# Mutating a minibinder against a TriTu family immunity protein

The target is a TriTu family immunity protein from Bacillales.

Target sequence: MLTLLKEWLSQNEKKLEGLGIKLDDLTYSVEGSPDPSLSVDHVSDSSMGRITVWSSKKIDIEVIDFNTGDTKLYEQKEITDDFPNFDLLLENYVKNMQ

Starting binder sequence: NKIAKLEEQLASLLAIIAFLKALRRNGGDGTYEEISRLIERVERRLDFVARALPKLIEREKEKEKKKKKQ

Every structure and binding effect described here comes from computational prediction rather than measurement.

## Design 1: R41M

Q: Binder R41, on helix 2, lies against target W54 and forms a salt bridge with D60, close to the positive K58. What happens with methionine there?

A: The design ranks worse than the reference, here the starting binder. Methionine only grazes target Q76. Losing the salt bridge and the W54 contact probably outweighs any relief from repulsion by K58.

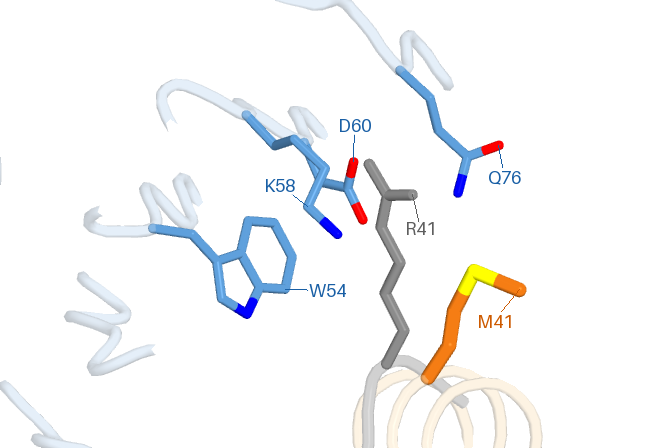
R41M near target W54, K58, D60 and Q76, with the old side chain gray, the new one orange and target residues blue. Dashes in these pictures mark polar contacts in a single prediction; only those that persist from model to model count as bonds in the text.

## Design 2: R41Y + K63M

Q: What if R41 becomes tyrosine while binder K63, which just brushes target N67, becomes methionine?

A: The pair is predicted to diminish binding. Tyrosine rests against target Y74 and hydrogen bonds to it, while M63 finds no lasting partner. The missing D60 salt bridge is again a suspect, though K63M may contribute.

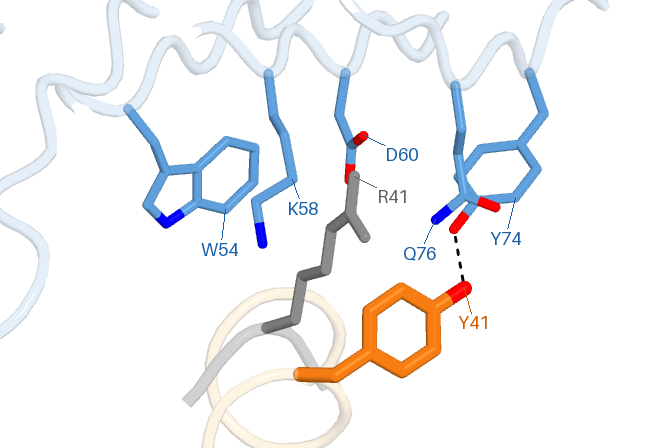
R41Y with target W54, K58, D60, Y74 and Q76.

## Design 3: K2L

Q: Binder K2, on helix 1, touches target loop residues N67 and T68 and hydrogen bonds to the N67 backbone. How does leucine compare?

A: It is predicted to bind worse. Leucine still touches both residues, but its side chain cannot donate a hydrogen bond, which likely explains the loss.

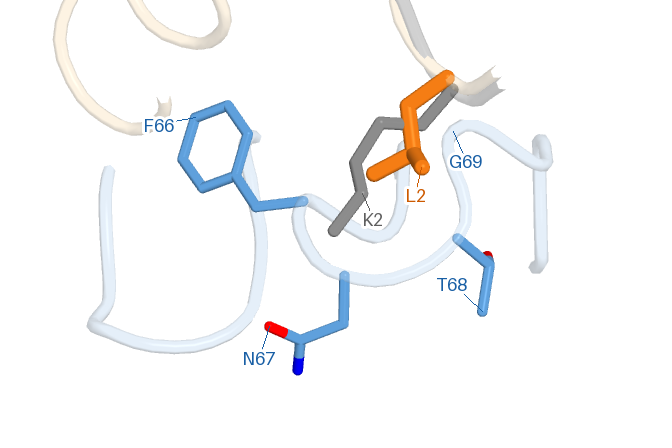
K2L beside target F66, N67, T68 and G69.

## Design 4: N26A

Q: Binder N26, on helix 1, has no consistent contact with the target. What does alanine do?

A: The ranking is about the same. Alanine also stays clear of the target, and the reference remains the starting binder.

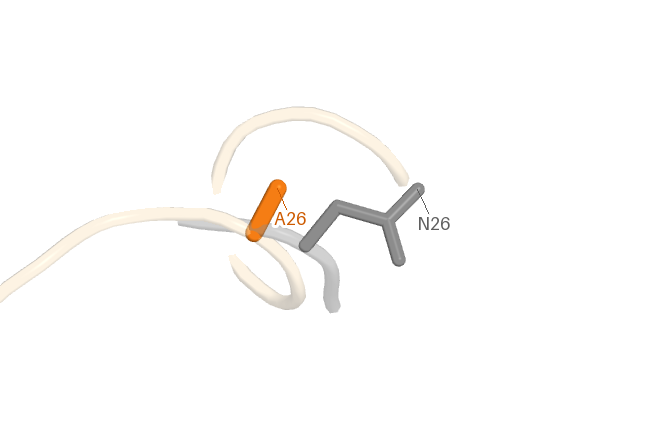
N26A, with no target residue close enough to draw.

## Design 5: E40F + R51F

Q: On binder helix 2, E40 leans on target W54. R51 forms salt bridges with target D25 and D41 and hydrogen bonds to T27, near the positive R50. What if both become phenylalanine?

A: This design ranks far worse, and the prediction cannot place the binder reliably. With no trustworthy contacts to inspect, we can only suspect that an uncharged ring suits the two aspartates poorly. E40F could also be responsible.

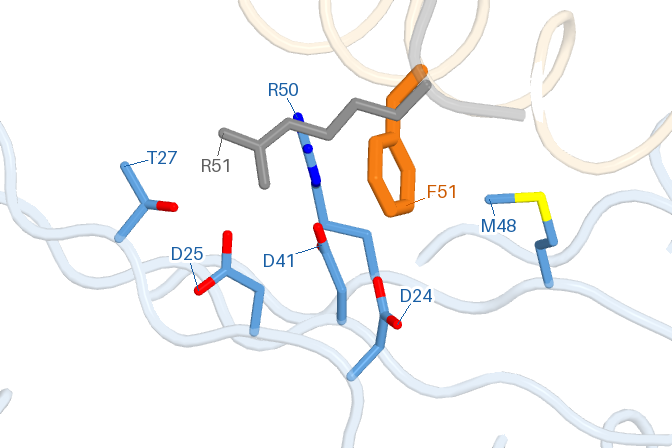
R51F with target D24, D25, T27, D41, M48 and R50.

## Design 6: L6V + R41M

Q: Binder L6, on helix 1, contacts target I64. What comes of shortening it to valine while replacing R41, the partner of target D60, with methionine?

A: Together they are predicted to destabilize the complex. Valine touches target G69 instead of I64, and methionine only skims Y74 and Q76. R41M ranks worse by itself, so the effect of L6V is unclear.

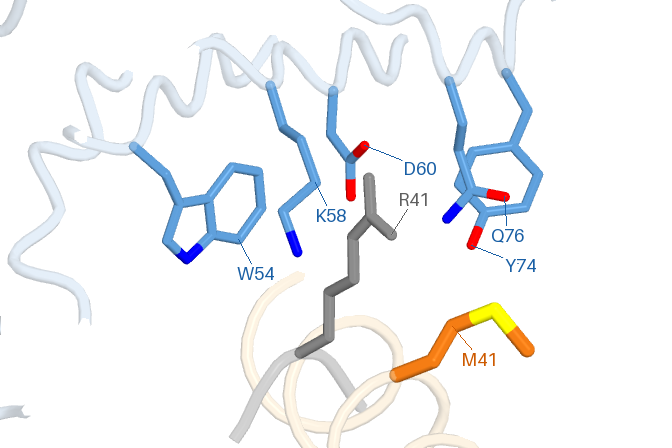
R41M among target W54, K58, D60, Y74 and Q76.

## Design 7: R37I + K55R

Q: On binder helix 2, R37 lightly touches target P34 and D35. K55 forms a salt bridge with target D24 and lies across V43, M48 and F66. How do isoleucine at 37 and arginine at 55 fare?

A: They are predicted to boost binding, and this design becomes the reference. Isoleucine settles against P34 and D35, binder E33 also meets P34, and arginine keeps all the lysine's partners. A branched hydrocarbon plausibly fits the proline ring well, but neither mutation is tested alone.

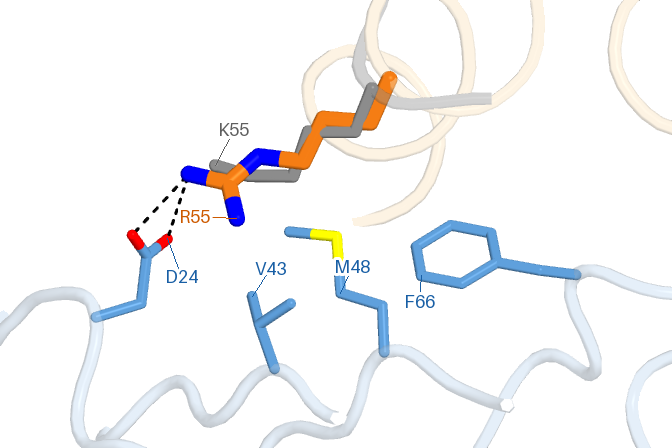
K55R with target D24, V43, M48 and F66.

## Design 8: R41M

Q: In the new reference, R41 rests against target W54 and K58 and still pairs with D60. What does methionine do in this setting?

A: It ranks worse. Methionine holds on to W54 this time, which points toward the lost charge pair with D60 as the cost.

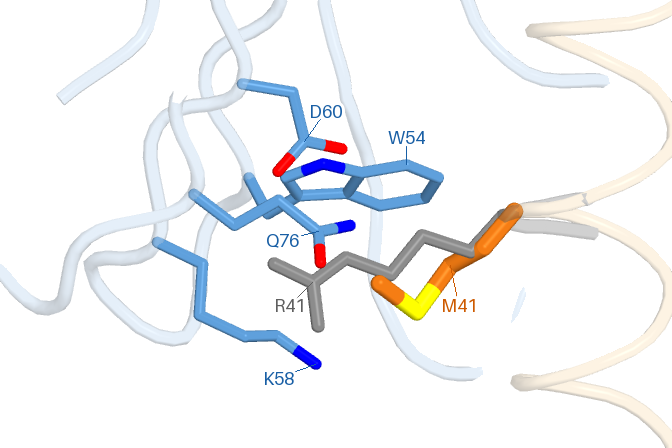
R41M beside target W54, K58, D60 and Q76.

## Design 9: E33D + D47E

Q: Binder E33 touches target P34, and binder D47 forms a salt bridge with target R50. What if the first acid is shortened and the second lengthened?

A: Predicted binding is far worse. D33 scarcely reaches P34, E47 loses R50, and binder K2 and K5 lose their hydrogen bonds to the backbone of target N67 and T68. Both charges are preserved, so reach probably matters at one or both positions.

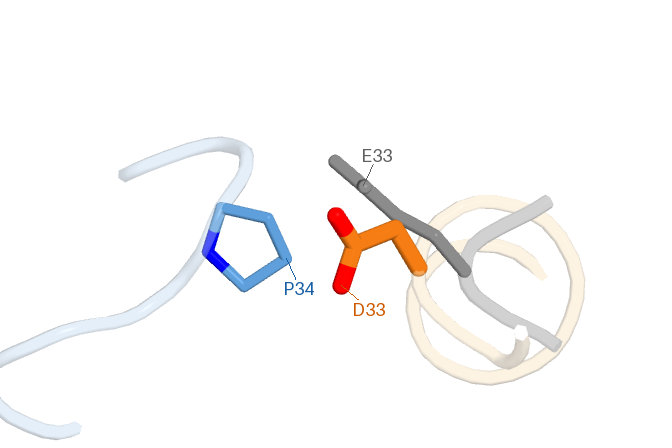
E33D next to target P34.

## Design 10: E40D

Q: Binder E40 now hydrogen bonds to target S33 as well as lying against W54. How does the shorter aspartate perform?

A: The mutation is predicted to destabilize the complex. Aspartate hydrogen bonds to W54 instead of S33, and binder E33 and I37 lose their hold on the loop around target P34. The longer glutamate may help seat this part of the helix.

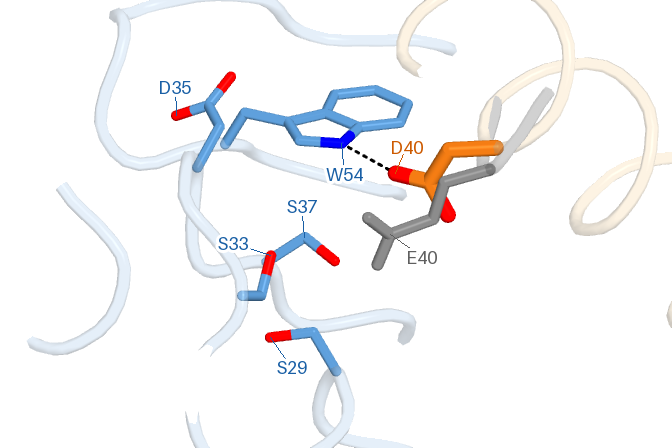
E40D with target S29, S33, D35, S37 and W54.

## Design 11: Q9E + R41H

Q: Binder Q9, on helix 1, just reaches target T71, while R41 contacts target W54, K58 and D60. What follows from glutamate at 9 and histidine at 41?

A: The combination ranks far worse. E9 still only brushes T71, and histidine keeps W54 alone. Shorter and mostly uncharged, histidine is probably a poor partner for D60, although the added acid may share the blame.

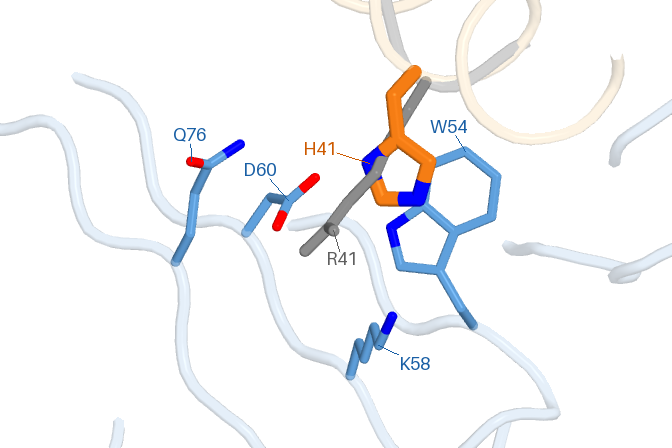
R41H with target W54, K58, D60 and Q76.

## Design 12: R44V

Q: Binder R44, on helix 2, hydrogen bonds to target S37 and S39 and, through a backbone hydrogen bond, to R50. It also lies against R50, which shares its charge. What does valine change?

A: The design is predicted to bind better and takes over as the reference. Valine keeps the backbone hydrogen bond and nestles against target T52 and W54. Removing the repulsion and adding a compact nonpolar contact apparently outweigh the lost bonds to the serines.

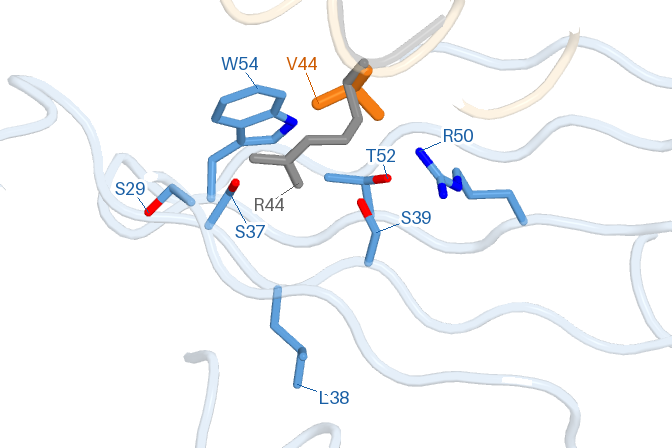
R44V among target S29, S37, L38, S39, R50, T52 and W54.

## Design 13: E40D

Q: With V44 in place, binder E40 touches target S33 and W54 and hydrogen bonds to S33. What is the effect of aspartate now?

A: It is predicted to diminish binding sharply. Aspartate keeps the hydrogen bond and the W54 contact, yet distant K2 and K5 lose their bonds to the target backbone. The shorter side chain may shift the whole binder, as the local changes hardly explain so large a drop.

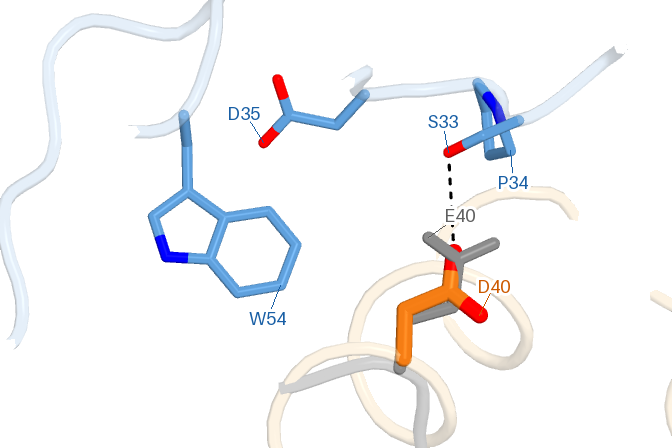
E40D beside target S33, P34, D35 and W54.

## Design 14: V49A

Q: Binder V49, on helix 2, makes only glancing contact with target I64. What happens on trimming it to alanine?

A: The result ranks far worse. Alanine loses I64, and binder K2 and K5 again lose their hydrogen bonds to the target loop. So faint a contact seems insufficient as an explanation, and valine may instead help hold the binder's helices in position.

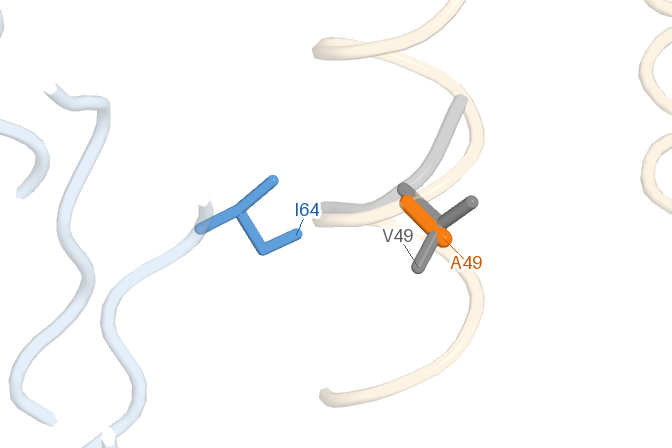
V49A near target I64.

## Design 15: K61A

Q: Binder K61, on helix 2, has no regular partner on the target. How does alanine fare here?

A: Predicted binding is essentially unchanged. Alanine makes no lasting contact either, and the mutation is not carried forward.

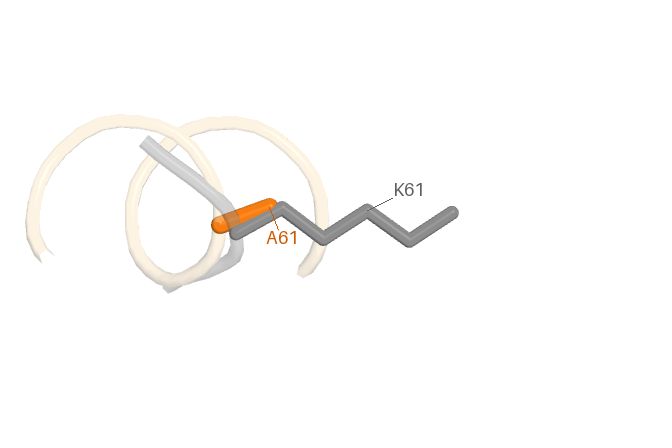
K61A, with no target residue within drawing range.

## Design 16: R41M + D47F

Q: Binder R41 and D47 form salt bridges with target D60 and R50, respectively. What happens with methionine and phenylalanine in their places?

A: The pair is predicted to bind worse. Methionine retains W54 and K58, phenylalanine merely grazes R50, and binder E40 and V44 lose contact with W54. Losing both salt bridges is a likely cause, but the share due to D47F is unknown.

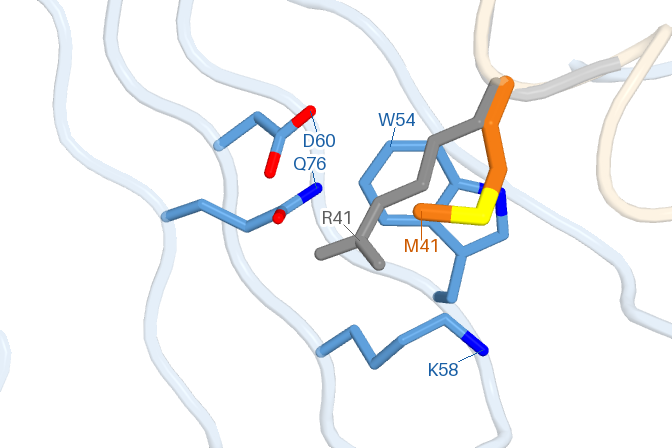
R41M against target W54, K58, D60 and Q76.

## Design 17: Q9H

Q: In this reference, binder Q9 hydrogen bonds to target E62. What does histidine do there?

A: It ranks about level, so the reference stands. Histidine only brushes E62 and T71, and binder K5 loses its hydrogen bond to target T68. These bonds seem individually dispensable.

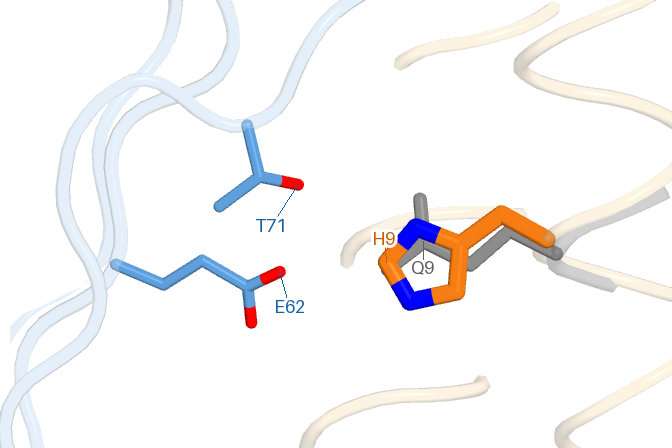
Q9H with target E62 and T71.

## Design 18: E8N

Q: Binder E8, on helix 1, does not consistently touch the target. What about asparagine?

A: The predicted stability of the complex hardly moves. Asparagine likewise stays out of the interface, and the mutation is not kept.

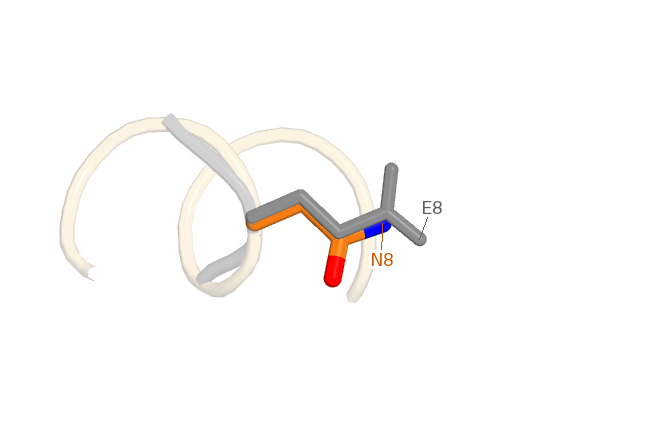
E8N, with no target residue near enough to show.

## What the target wants

The best design is design 12, carrying R37I + R44V + K55R. It ranks far better than the start and has a confidently predicted interface.

Final binder sequence: NKIAKLEEQLASLLAIIAFLKALRRNGGDGTYEEISILIERVEVRLDFVARALPRLIEREKEKEKKKKKQ

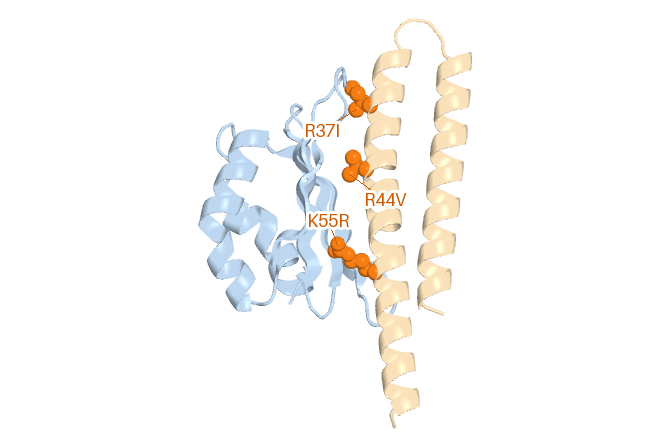
The final complex, with the target pale blue, the binder pale orange and side chains that differ from the start as orange spheres.

The predictions favor a binder whose helix 2 matches the charges across the target's strands. That means arginine at 41 for target D60, at 45 for E62 and at 51 for D25 and D41, a positive residue at 55 for D24, and aspartate at 47 for R50. Position 41 has the best support, since every design replacing it ranks worse.

Among these charges, the predictions favor valine at 44 against target T52 and W54, glutamate at 40 for S33 and W54, and valine at 49. Isoleucine at 37 against target P34 is favored at least together with R55. Binder F48 covers target M48, G49, R50, E62 and I64, while L56 and R59 meet F66, though these three positions, like 45, are untested. On helix 1, lysines at 2 and 5 hold the target loop from N67 to D70.

The mutations to avoid are those that remove the salt bridge at 41, shorten 40 or 49, or take away the hydrogen bond donor at 2. Arginine at 44, beside target R50, is also less favored. The substitutions tried alone at 8, 9, 26 and 61 make little predicted difference.